The target is a DNA-binding response regulator of the OmpR family, from Aurantimonadaceae.

Target sequence: MVNGKGLAGKKVLVVEDEFLVALDLETELEEYGADVTCVSTLSQAKGIAERGGFDAAVLDLNLHGEPSYPVADLLRDRSVPFLFHTGQGEKSDLMRRYPGVVVCNKPCDGQRLAANLRDVIERN

Starting minibinder: MDRMFRRAHERYGLSPDEFVEAALEQLEEWDRAGADSPEWIKLKRKVERMIFRFLARKRAAEGAAQ

All structures and binding outcomes here are computed predictions, not measurements.

Step 1, R11K+A23L+K46R, makes predicted binding far weaker. In the starting design, binder R11 and K46 form salt bridges, the first with target E26 and the second with D24 and E28, while A23 sits against target L20. The variant has no reliable placement on the target. Both positive charges survive, so altered reach or crowding by leucine may be responsible. The start remains the reference, the best design so far.

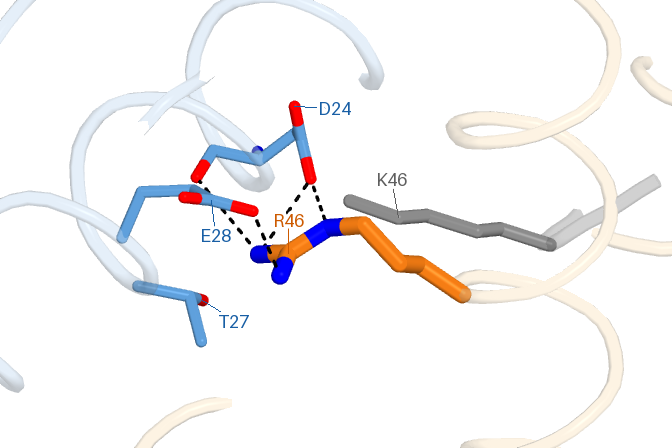
K46R near target D24, T27 and E28, with the old side chain gray, the new one orange and target residues blue. Here and below, any dashes link polar atoms that lie close in one sampled model; the text goes by what most predictions agree on, which may be fewer bonds.

Step 2, M4F+L14M+F52Y, leaves predicted binding about the same. Phenylalanine takes over methionine's contact with target L23, and loop residue M14 reaches target F19. Position 52 stays off the interface. The added hydrophobic contact brings no net gain, and the reference stands.

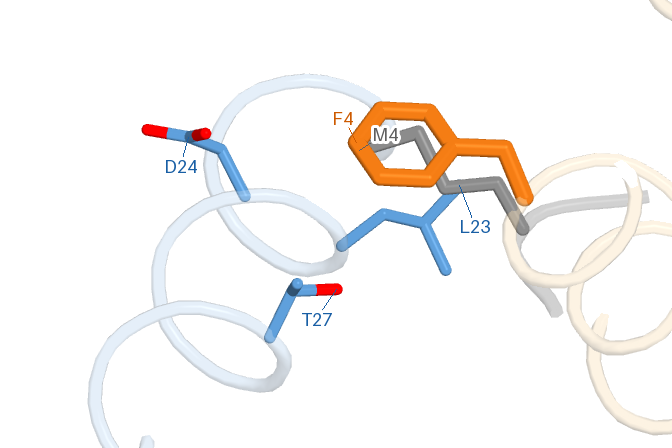
M4F beside target L23, D24 and T27.

In step 3, F19M+A22I+Q26R gives a poorer predicted binder. Binder F19, on helix 2, spans target F19, L20 and L23, whereas methionine reaches only F19. I22 still touches target F19, and R26 gains a salt bridge to target E18. Losing the ring's broad hydrophobic coverage may outweigh that new charge pair.

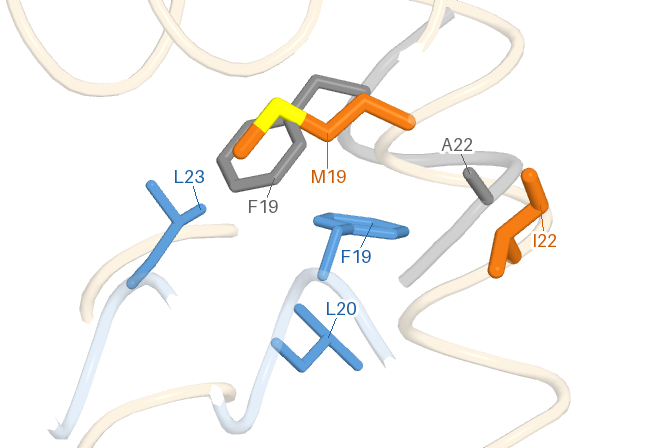
F19M and A22I with target F19, L20 and L23.

Step 4, R7A+A22E+Q26D, is expected to hurt. Binder R7 lies along target L23 and E26 and pairs with E26 and E30, but alanine only grazes this surface. E22 brings a charge against target F19, and D26 sits near the like-charged target E18. Each replacement makes the binder more negative opposite an acidic surface, a plausible cause.

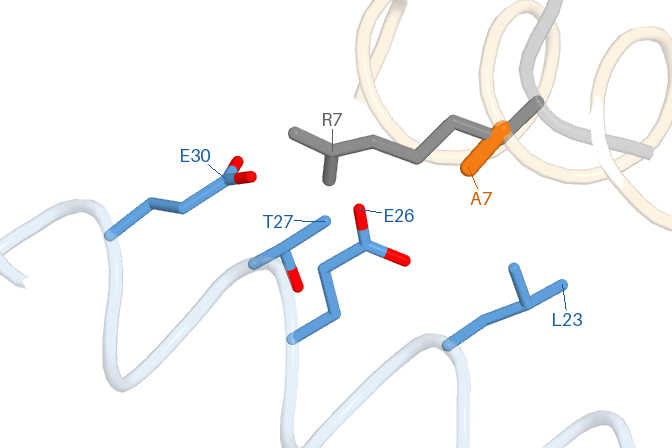
R7A facing target L23, E26, T27 and E30.

With M4F+L14M+E48Y in step 5, predicted binding is stronger, and this design becomes the reference. F4 covers target T27 as well as L23, while M14 and Y48 have no persistent target contact. The variant differs from step 2 only at positions 48 and 52, both off the interface, so contacts do not explain the different outcomes.

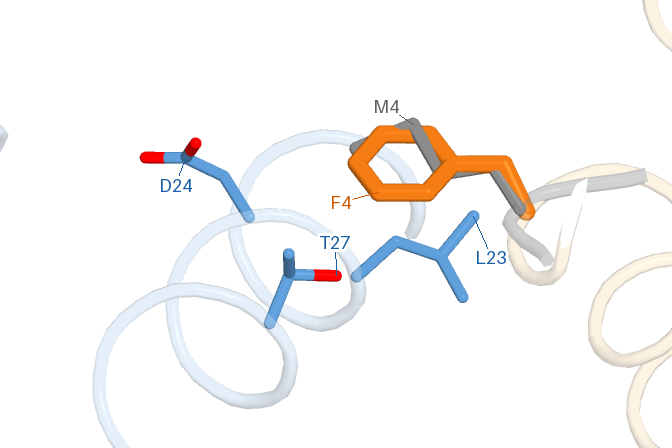
M4F alongside target L23, D24 and T27.

Step 6, R7H+Y12L+L43Y, is predicted to diminish binding sharply. H7 hydrogen-bonds to target E26, but the mostly neutral histidine loses arginine's salt bridges. L12 keeps target F19 and gives up L23, which the tyrosine also covers. Y43 adds a hydrogen bond to target D24, while binder K42 loses its bridge to target D109. The new hydrogen bonds appear to be poor compensation for the lost charge pairs and packing.

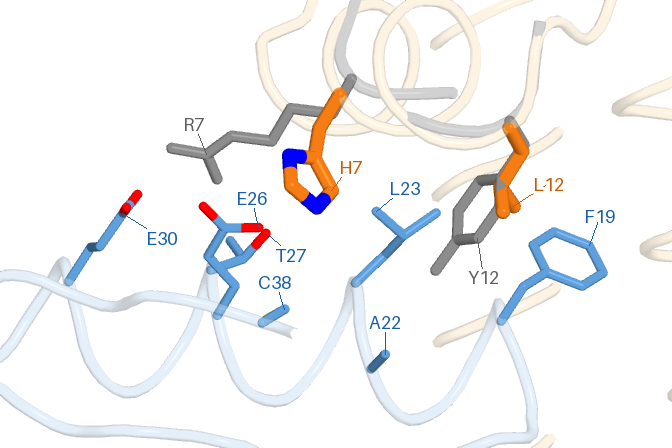
R7H and Y12L among target F19, A22, L23, E26, T27, E30 and C38.

Step 7, R3Y+Y12I+V47M, is expected to reduce affinity. Y3 trades the salt bridge with target E30 for a hydrogen bond and a contact with T27. M47 extends from target L20 to D24. I12 scarcely reaches target F19, and binder F19 loses target L20 and L23, suggesting a looser hydrophobic center.

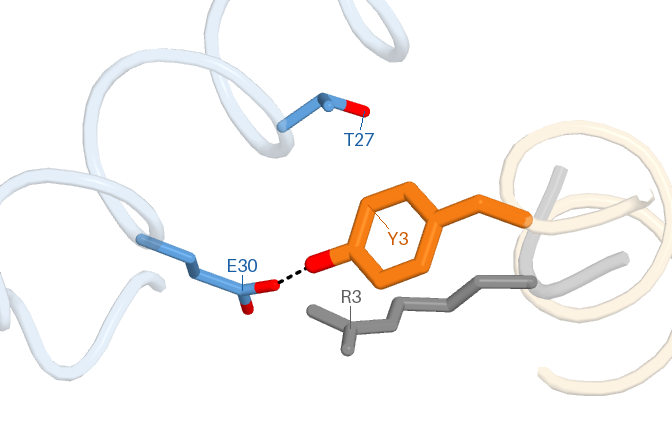
R3Y next to target T27 and E30.

Predicted binding is weaker with step 8, F4M+W40Y+M50I. M4 keeps target L23 but touches D24 instead of T27. Y40 retains tryptophan's contacts with the target loop at K106 and P107 and adds a hydrogen bond to E18, while I50 is off the interface. Binder R3 also loses its bridge to target E30. That loss or the smaller ring at 40 could matter, but neither is isolated.

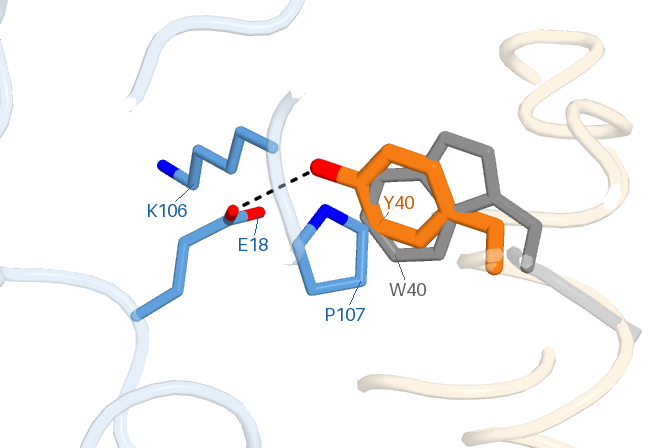
W40Y with target E18, K106 and P107.

Step 9, E28D+W30M+D36N, yields a poorer predicted binder. Binder W30 covers target L20 and V21 and hydrogen-bonds to E18. Methionine, with no ring or hydrogen-bond donor, keeps only L20. Binder positions 28 and 36 make no lasting target contact, so the tryptophan is the likeliest explanation.

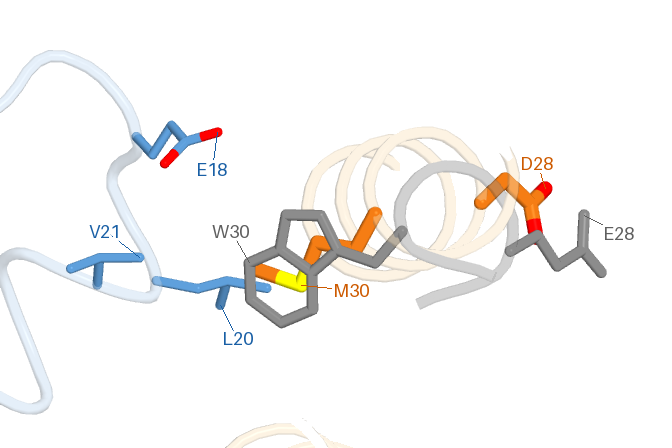
W30M and E28D, shown with target E18, L20 and V21.

Step 10, R7Y+A23M+K46T, is expected to hurt badly. No dependable pose emerges. Tyrosine and threonine cannot reproduce the salt bridges from binder R7 to target E26 and E30, or from binder K46 to D24 and E28. Methionine also needs more room than alanine beside target L20.

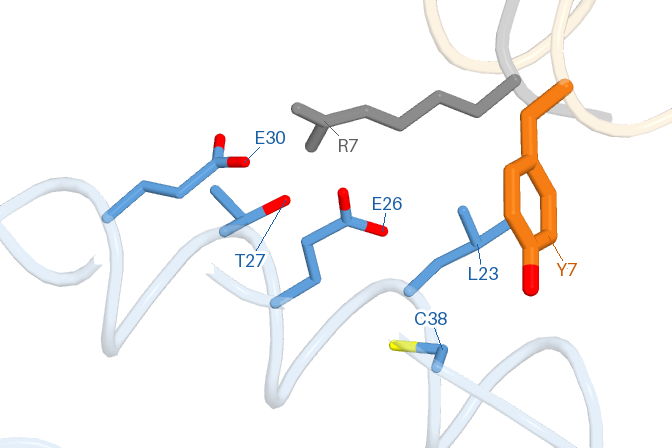
R7Y near target L23, E26, T27, E30 and C38.

In step 11, D2S+M50I+A56L is expected to enhance affinity, and the reference now carries these replacements too. None of the positions contacts the target steadily, before or after. Elsewhere, M14 picks up target F19, while F4 loses target T27, binder F19 loses L23, and L43 loses P107. These shifts do not account for the gain, which might come from the binder's own fold or its reduced negative charge.

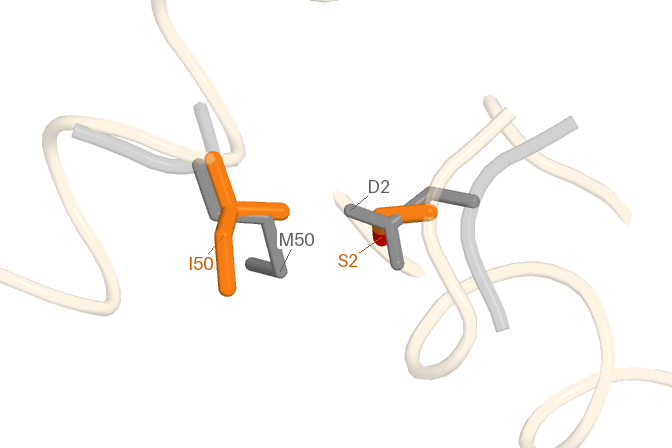
D2S and M50I, with no target residue near enough to draw.

Step 12, A8G+R11H+L43D, makes predicted binding much weaker. The variant cannot be placed with confidence. In the reference, A8 just brushes target L23, R11 pairs with target E26 and rests on C38, and L43 lies against target D24. Glycine may loosen helix 1, histidine probably forfeits the salt bridge, and aspartate would face a like charge.

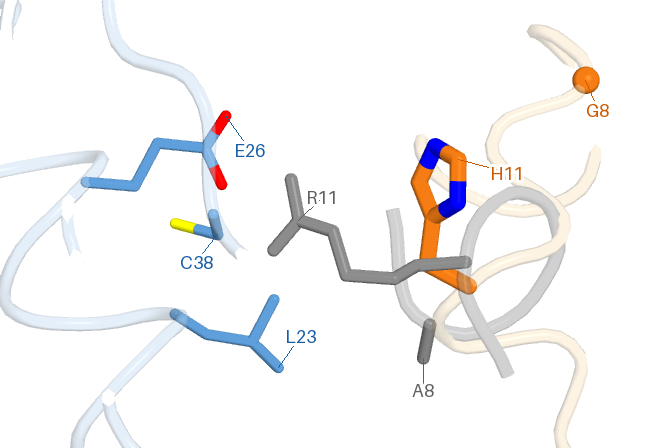
R11H and A8G laid onto the earlier design's pose, with target L23, E26 and C38.

Y12W+A22G+W40D, step 13, gives a far poorer predicted binder. Its pose is uncertain, so only the old contacts offer clues. Binder Y12 and A22 both meet target F19, where tryptophan might crowd and glycine might leave a gap. Aspartate at 40 offers little of the flat surface that tryptophan lays against target K106 and P107.

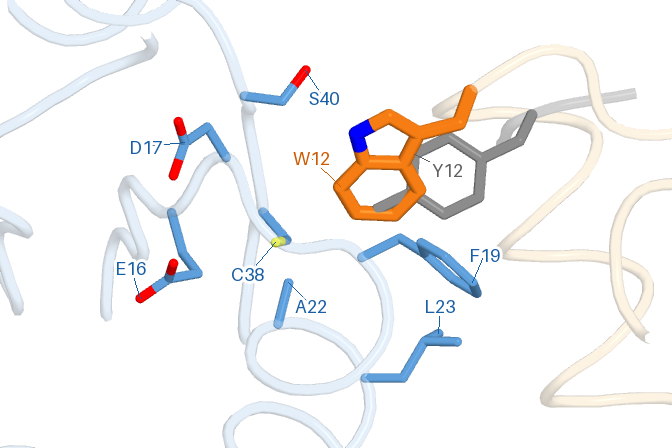
Y12W amid target E16, D17, F19, A22, L23, C38 and S40.

Step 14, A23F+E39N+K46E, is predicted to diminish binding greatly. No trustworthy arrangement is found. Phenylalanine adds bulk where alanine meets target L20, and asparagine shortens the side chain touching target P107. K46E reverses the charge facing target D24 and E28, probably turning attraction into repulsion.

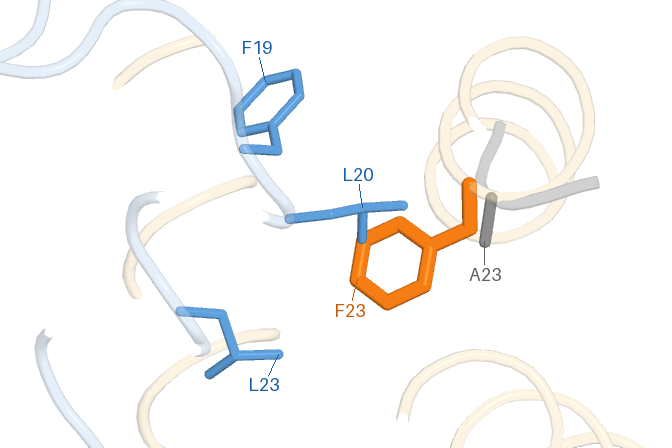
A23F beside target F19, L20 and L23.

For step 15, F4Y+Y12M+K42H, predicted binding is far weaker. Y4 keeps target L23 and D24, adding a hydrogen bond to D24 and contact with T27. M12 holds target F19 but not L23, H42 loses lysine's bridge to target D109, and binder R3 parts from target E30. As in step 6, lost salt bridges and reduced coverage at 12 seem to outweigh extra contacts.

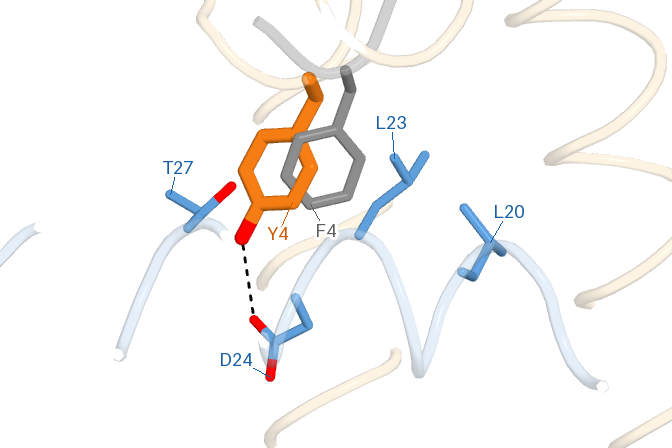
F4Y with target L20, L23, D24 and T27.

Step 16, A22L+A23S+V47E, is expected to reduce affinity steeply. The complex has no convincing pose. Binder A22 borders target F19, and A23 and V47 border target L20. Leucine adds bulk, while serine and glutamate bring polar groups to a hydrophobic patch. Serine is small, so crowding cannot be the whole story for variants at 23.

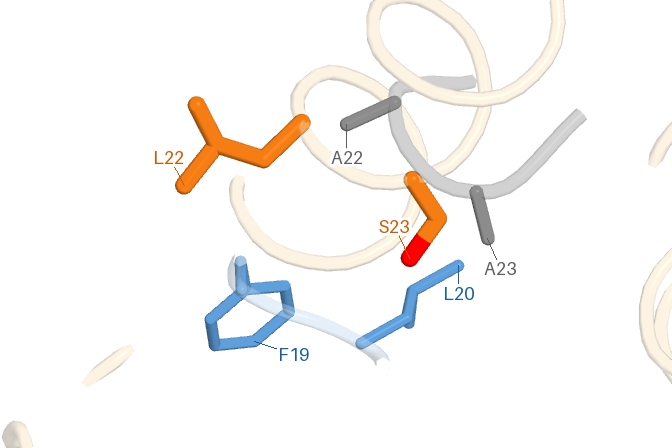
A23S and A22L facing target F19 and L20.

In step 17, R7Y+E39L+L43H is expected to hurt severely. The binder's placement is again unreliable. Tyrosine removes the charge paired with target E26 and E30, while the other replacements alter helix 3 where it meets target P107 and D24. The shared R7Y makes a suggestive parallel with step 10, without proving the cause.

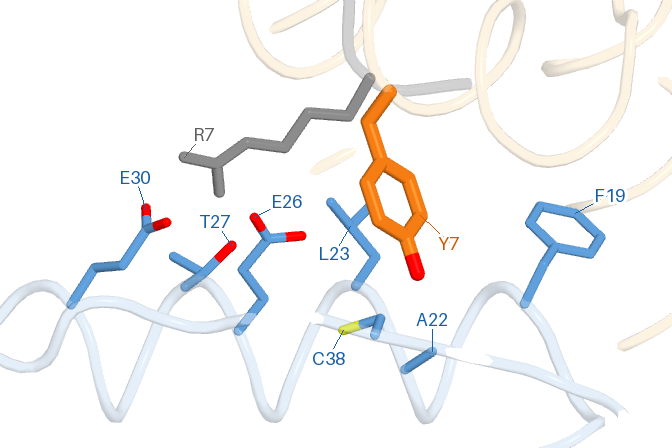
R7Y among target F19, A22, L23, E26, T27, E30 and C38.

Step 18, R7K+R11H+A23R, is a much poorer predicted binder. No credible pose results. Both arginines paired with target E26 are replaced, and lysine keeps the charge but lacks arginine's reach and forked hydrogen bonding. Meanwhile, R23 would put a long, charged side chain beside target L20.

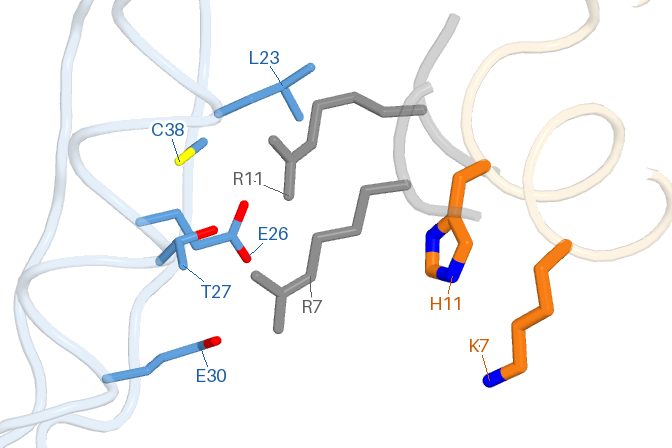
R7K and R11H laid onto the earlier design's pose, with target L23, E26, T27, E30 and C38.

With S2D+W40F+L56A in step 19, predicted binding is far weaker. F40 keeps target P107 but loses K106, which suggests the larger ring matters. However, the other replacements, both off the interface, undo part of step 11, so W40F cannot take all the blame.

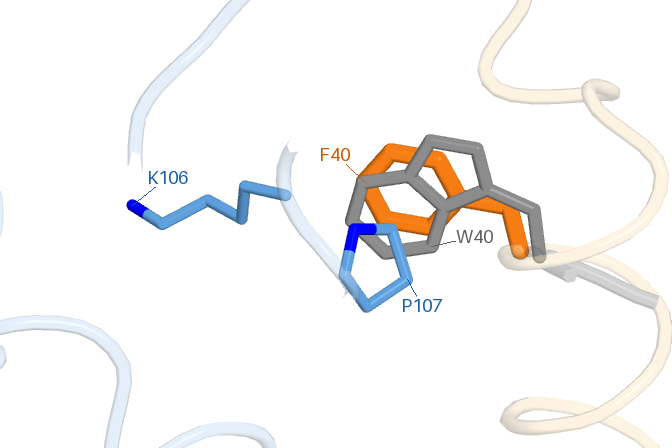
W40F against target K106 and P107.

The best design is the one from step 11, carrying D2S+M4F+L14M+E48Y+M50I+A56L. It is a far better predicted binder than the start, with a confidently modelled interface.

Final sequence: MSRFFRRAHERYGMSPDEFVEAALEQLEEWDRAGADSPEWIKLKRKVYRIIFRFLLRKRAAEGAAQ

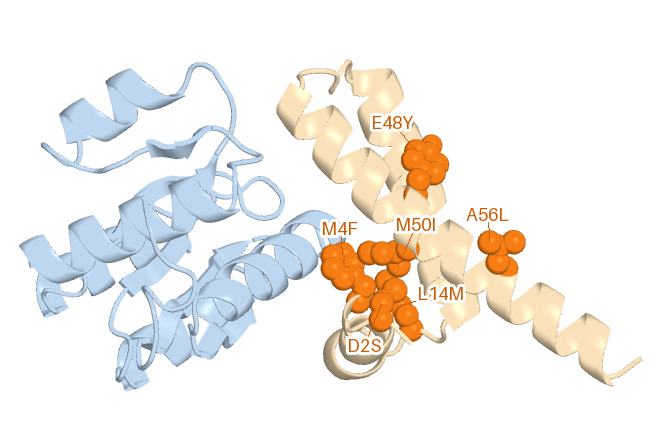
The final complex, with the target pale blue, the binder pale orange and side chains that differ from the start as orange spheres.

The predictions favor a hydrophobic center over target F19, L20, V21 and L23. The binder covers it with aromatic F4, Y12, F19 and W30, small A22 and A23, and M14, Q26 and V47. Around that center, they favor positive side chains facing the target's acids: R3 and R7 toward E30, R7 and R11 toward E26, K46 toward D24 and E28, and K42 toward D109. Binder W40 supplies a broad ring for target K106 and P107, flanked by E39 on P107 and L43 on target D24.

The predictions disfavor trading salt bridges for neutral hydrogen bonds, placing acids near target acids, shrinking the rings at binder 12, 19, 30 and 40, and replacing A23. Because the replacements come in groups, these preferences are inferences. Both predicted gains keep all those anchors and include changes away from the interface, so such positions are worth exploring.